Engineer: The target is a zinc transporter, with this sequence: MIFNKTTIRNHHGHDHEHDQEHCHSHCSGGSVAENKDEKTLNILLVHWVNHNESHEEGFREWVDKARDMGKEETANNIEEAIKYLRKANEMLLEAKKNM

The starting minibinder is: SAAMDLLDRIAREPISETLASAREAIRLARRLEPLAGPRNRRKLMPLRGRLQSLERKLERNGANPDYQDQLVDIVIGVVNADDAVAAEQ

Here is the predicted structure of the unmutated complex.
Amino acid sequence: MIFNKTTIRNHHGHDHEHDQEHCHSHCSGGSVAENKDEKTLNILLVHWVNHNESHEEGFREWVDKARDMGKEETANNIEEAIKYLRKANEMLLEAKKNM
Amino acid sequence: SAAMDLLDRIAREPISETLASAREAIRLARRLEPLAGPRNRRKLMPLRGRLQSLERKLERNGANPDYQDQLVDIVIGVVNADDAVAAEQ
Repeated sequence: MIFNKTTIRNHHGHDHEHDQEHCHSHCSGGSVAENKDEKTLNILLVHWVNHNESHEEGFREWVDKARDMGKEETANNIEEAIKYLRKANEMLLEAKKNM
Repeated sequence: SAAMDLLDRIAREPISETLASAREAIRLARRLEPLAGPRNRRKLMPLRGRLQSLERKLERNGANPDYQDQLVDIVIGVVNADDAVAAEQ
């Protein structure tokens, strides 16, 4: 089972250009280090959004448990943290769009 | 590179695949080590050690988001080493 989140899944195509012969004479306009960092950042943005969503899921579960314990202030604080995680993910997705 | 392709798959896969991907990362590091000069081998050996430690944790405790995050961090190191080994060739 592969990644299912639609907000991360896009059409940017992770291909395998990495095994290509070093394009010494024909790639003067491109930098191998810059391409690697750009690809890495693209991948990290996806990973970070998914990671934050996983934490949000865990946080939500513990909001419910905290309310069951009668720890309402704790539950409210965790729920507020979820709002910030969602906002962070909005910005990470925006960053990915501007790549 | 094979390391970059693996990183991309890890970023998109469900958490349940983390152990299999850690094992693939170990195999990749093992393939790179004999190709590496001494400097790059010194980088790769600790990365493989960290992957093997993570593999054991995954086998013992199961996968979770924090283990997947650790795997991503280690594989970024393998990507960098893969590029350095290729540059030596």

Analyst: Every structure and binding outcome here is predicted, and none is measured.

Engineer: Binder Asp5, in helix 1, has no lasting target contact. Weaker or stronger: the binder with D5N?

Analyst: Neither, by prediction, so the parent stays. The pose shifts, but Asn5 is just as unengaged, suggesting this charge matters little.

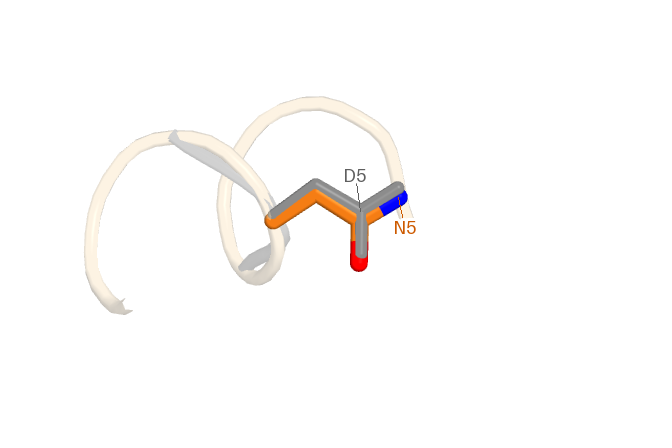
D5N, with the old side chain gray and the new orange; target residues, blue in close-ups, are too distant to appear here. Dashes in these pictures mark polar contacts in a single prediction; some don't hold up in repeat predictions, and the text doesn't count them.

Engineer: Binder Asp8 rests against target Ile43. Is the D8E mutant a stronger or weaker binder than the parent?

Analyst: Weaker, as modelled. It has no reliable pose, so contacts can't explain why. Glutamate keeps the charge, but its extra length may fit poorly.

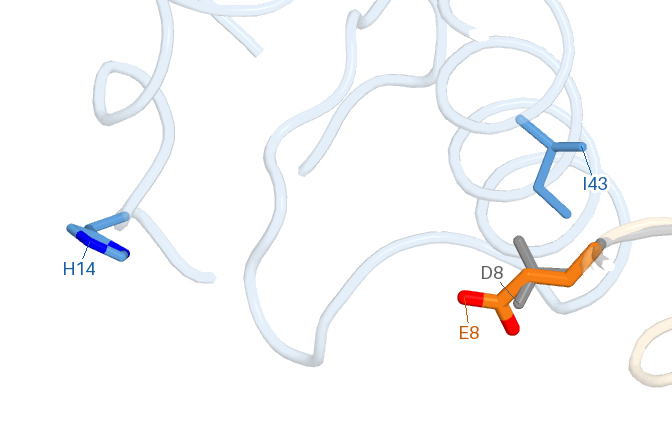
D8E, with target His14 and Ile43.

Engineer: Binder Gln68, in helix 4, grazes target His47. Rate Q68K: helps, hurts, or neutral?

Analyst: It's predicted to help, and this becomes the parent. Lys68 still only grazes His47, so the contacts leave the gain unexplained. The added positive charge or the shifted pose may contribute.

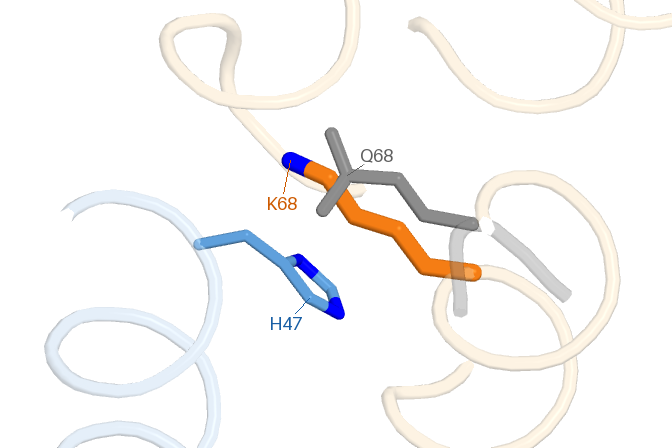
Q68K, with target His47.

Engineer: Binder Ala11, in helix 1, lies against target His47, and its backbone hydrogen-bonds to target Asn50. Does A11G hurt or help binding?

Analyst: It hurts, in the prediction. Gly11 keeps the backbone bond but loses His47. The pose moves, bringing binder Lys68 onto His47 and taking binder Met4 off target Ile43. Alanine's methyl probably helps seat the helix, which glycine may also loosen.

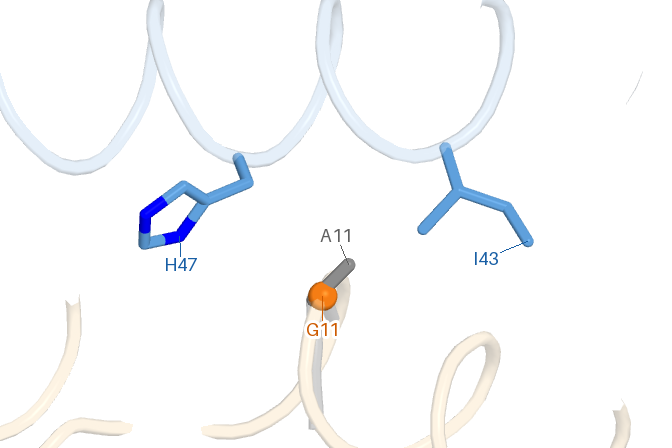
A11G, with target Ile43 and His47.

Engineer: Binder Val72, in helix 4, also meets target His47. Assume V72R is introduced. Is binding predicted to drop?

Analyst: Yes, predicted to drop sharply, with no dependable pose. A long, charged arginine probably can't fit where the compact valine sits.

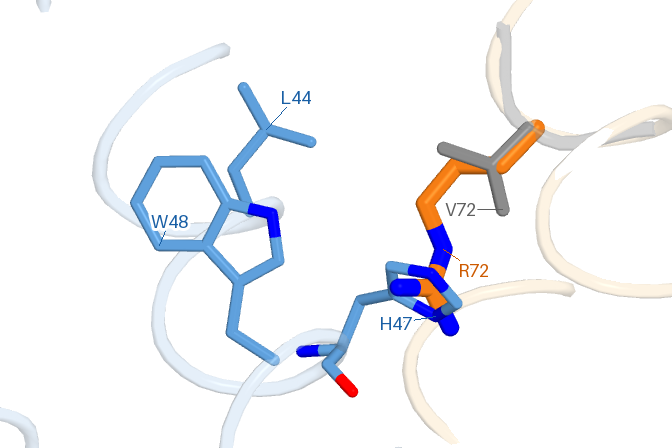
V72R laid onto the parent's pose, with target Leu44, His47 and Trp48.

Engineer: Binder Asp83, late in helix 4, lies against target Lys36 and forms a salt bridge with it. Weaker or stronger with D83Y?

Analyst: Much stronger, by prediction, and it's carried forward. Tyr83 gives up the salt bridge but covers target Val32 as well as Lys36. A broad ring against valine and lysine's hydrocarbon stem seems worth more than the charge pair.

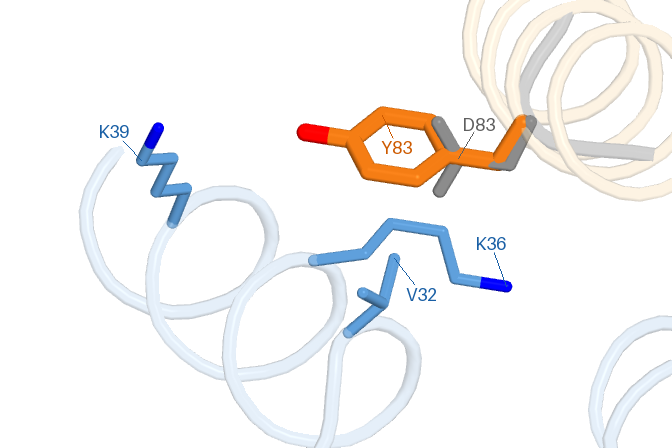
D83Y, with target Val32, Lys36 and Lys39.

Engineer: Binder Arg39, in helix 3, doesn't consistently touch the target. Is the R39N mutant stronger or weaker than the parent?

Analyst: Neither, it's predicted about on par and isn't kept. Despite a shift in pose, Asn39 finds no regular partner, so the position probably lies outside the interface.

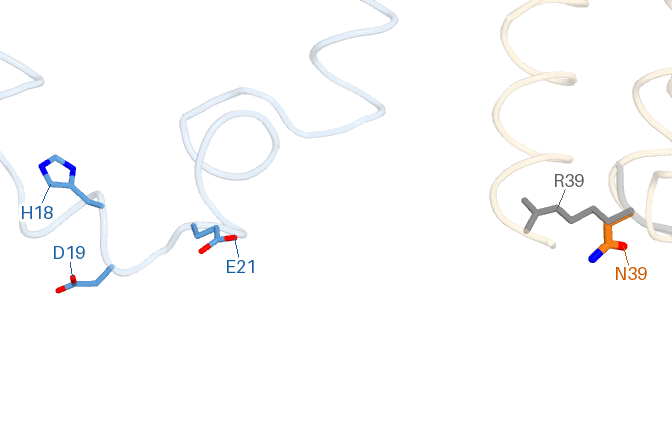
R39N, with target His18, Asp19 and Glu21.

Engineer: In helix 4, binder Asp66 hydrogen-bonds to target Asn4, and binder Asp73 brushes target Arg9. Rate D66E with D73M: helps, hurts, or neutral?

Analyst: The pair helps, as computed, and both join the parent. In the altered pose, Glu66 lightly touches target His51 and His55, while Met73 just reaches target Leu44 and Trp48. Methionine plausibly suits those hydrophobic neighbours better than aspartate, but neither change can be credited alone.

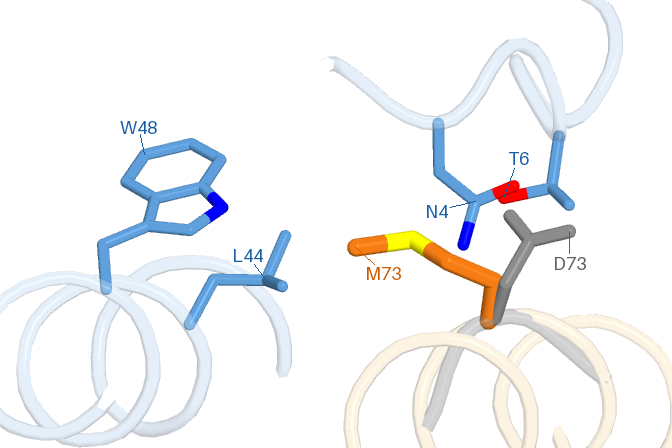
D73M, with target Asn4, Thr6, Leu44 and Trp48.

Engineer: Binder Asp69, in helix 4, hydrogen-bonds to target His47 and leans on target His51. Say whether D69K hurts or helps.

Analyst: It hurts predicted binding badly, and no trustworthy pose emerges. Lysine is longer, oppositely charged and unable to accept a hydrogen bond with its charged tip, any of which could upset the fit with these histidines.

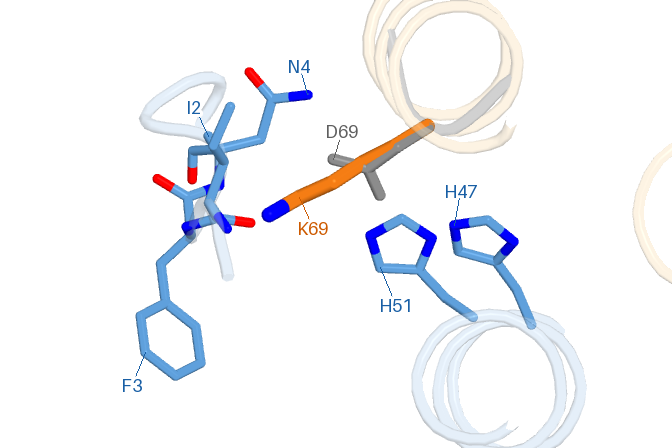
D69K laid onto the parent's pose, with target residues including His47 and His51.

Engineer: Binder Asp69 and Val72 both contact target His47, with Asp69 also on His51. Assume D69E and V72R come together. Is binding predicted to drop?

Analyst: Yes, predicted to drop steeply, and the pose is uncertain. V72R was very damaging alone and could account for this, so we can't tell whether Glu69 is tolerated.

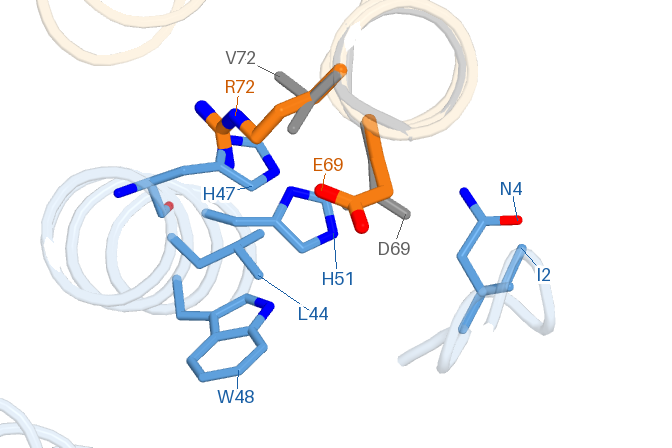
D69E and V72R laid onto the parent's pose, with target residues including Leu44, His47, Trp48 and His51.

Engineer: Binder Asp82, in helix 4, has no stable partner on the target. Weaker or stronger: the binder with D82E?

Analyst: Neither, as modelled, so Asp82 stays. The pose moves, but Glu82 gains no partner. The side chain probably faces solvent, where either acid serves.

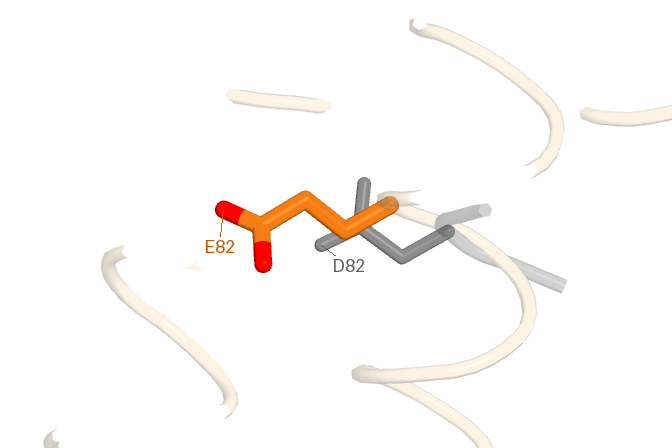
D82E, with no target residue near enough to show.

Engineer: Binder Met73 only skims target Leu44 and Trp48. Is the M73W mutant a stronger or weaker binder than the parent?

Analyst: Stronger, by prediction, making it the new parent. The pose adjusts and Trp73 settles against both residues. Its large ring likely covers a hydrophobic patch that methionine could hardly reach.

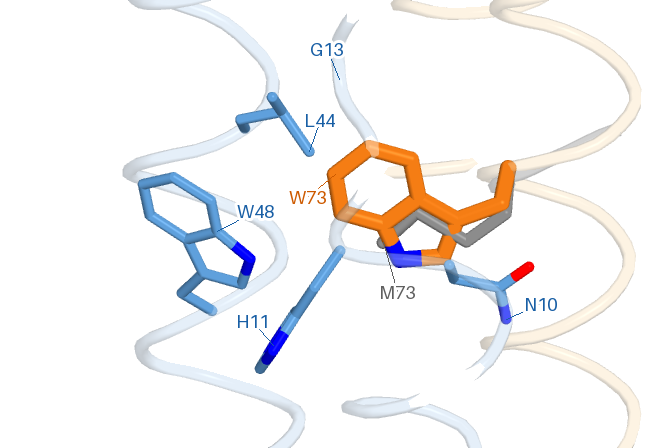
M73W, with target residues including Leu44 and Trp48.

Engineer: Binder Val72 sits on target His47, and binder Tyr83 on target Val32 and Lys36. Rate V72A with Y83E: helps, hurts, or neutral?

Analyst: They're predicted to hurt greatly. Ala72 still meets His47, while Glu83 keeps Lys36 but loses Val32. As the pose shifts, binder Glu66 gains a hydrogen bond to target His55 and binder Trp73 leaves target Leu44. Reduced hydrophobic packing is a likely cause, though the two changes' shares can't be separated.

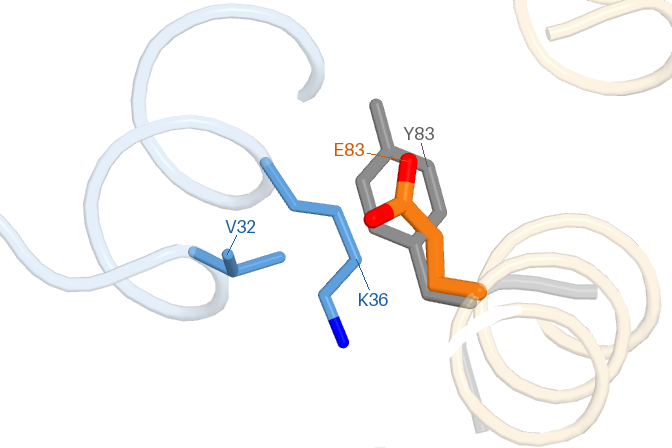
Y83E, with target Val32 and Lys36.

Engineer: Binder Trp73 covers target Leu44 and Trp48, and binder Tyr83 covers target Val32 and Lys36. Do W73S and Y83D together hurt or help?

Analyst: They hurt severely, in the prediction. Ser73 has no lasting contact, and Asp83 regains the Lys36 salt bridge without reaching Val32. In the new pose, binder Arg12 moves off target Val46 and away from the like charge of target Lys96. Removing both rings probably costs more than the improved charge arrangement returns.

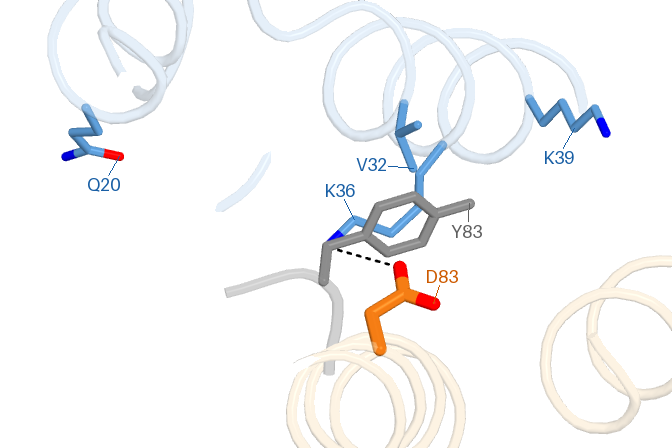
Y83D, with target Gln20, Val32, Lys36 and Lys39.

Engineer: Binder Glu66 lightly touches target His51 and His55. Assume E66N is introduced. Is binding predicted to drop?

Analyst: No, it's predicted to stay level, and Glu66 remains. The pose shifts, but Asn66 makes the same faint contacts, so a negative charge seems unnecessary here.

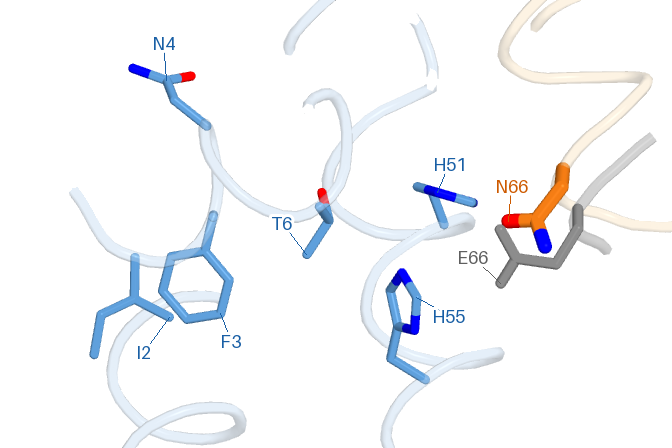
E66N, with target residues including His51 and His55.

Engineer: Back in helix 1, binder Asp8 rests on target Ile43. Weaker or stronger with D8T?

Analyst: Weaker, as computed. Thr8 still meets Ile43, but the pose changes and binder Arg12 loses target Val46. Since glutamate also fared worse, aspartate's combination of short length and charge may be what suits this position.

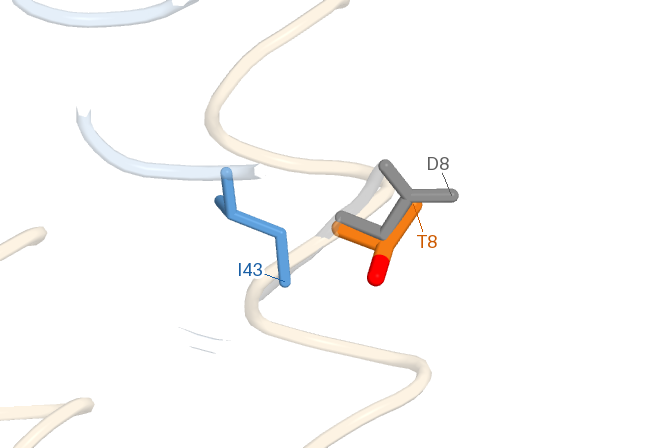
D8T, with target Ile43.

Engineer: Binder Tyr83 lies across target Val32 and Lys36. Is the Y83G mutant stronger or weaker than the parent?

Analyst: Far weaker, by prediction. Gly83 scarcely reaches Lys36. With the pose displaced, binder Trp73 loses target Trp48, and binder Asn80 loses its hydrogen bond to Lys36. The tyrosine ring appears to anchor this end of helix 4, and glycine may also destabilize the helix.

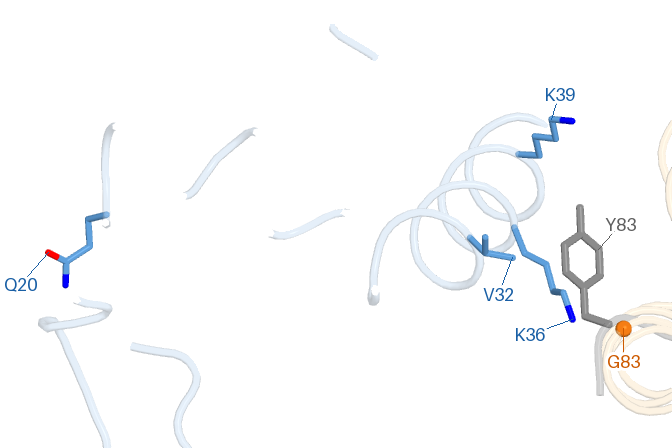
Y83G, with target Gln20, Val32, Lys36 and Lys39.

Engineer: Which design comes out best overall?

Analyst: The one carrying D66E, Q68K, D73W and D83Y relative to the start. It's predicted to bind far better than the starting design, with a confidently modelled interface. Its sequence is: SAAMDLLDRIAREPISETLASAREAIRLARRLEPLAGPRNRRKLMPLRGRLQSLERKLERNGANPEYKDQLVWIVIGVVNADYAVAAEQ

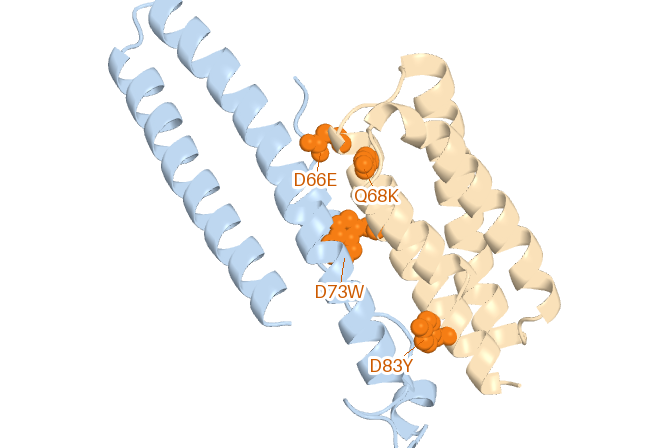
The final complex, with the target pale blue, the binder pale orange and side chains that differ from the start as orange spheres.

Engineer: What does this target want from a binder?

Analyst: The predictions favor two binder helices lying along the target's helical surface. From helix 1, Met4, Leu7 and Asp8 gather around target Ile43, Ala11 meets target His47 and Asn50, and Arg12 rests on target Val46. From helix 4, Asp69 and Val72 engage target His47, Ile76 covers target Thr40 and Leu44, and Val79 and Asn80 hold target Lys36.

They favor large aromatic side chains at two binder positions: tryptophan at 73 for target Leu44 and Trp48, and tyrosine at 83 for target Val32 and Lys36. Compact residues do best among those tried at 8, 11, 69 and 72, with aspartate at 8 and 69, alanine at 11 and valine at 72. Lysine is preferred to glutamine at 68, for unclear reasons, while the changes tried at 5, 39 and 82 make little difference.

They argue against long, positive side chains at 69 or 72, glycine at 11 or 83, and trading the aromatic rings for small polar or acidic residues, even when that restores a salt bridge.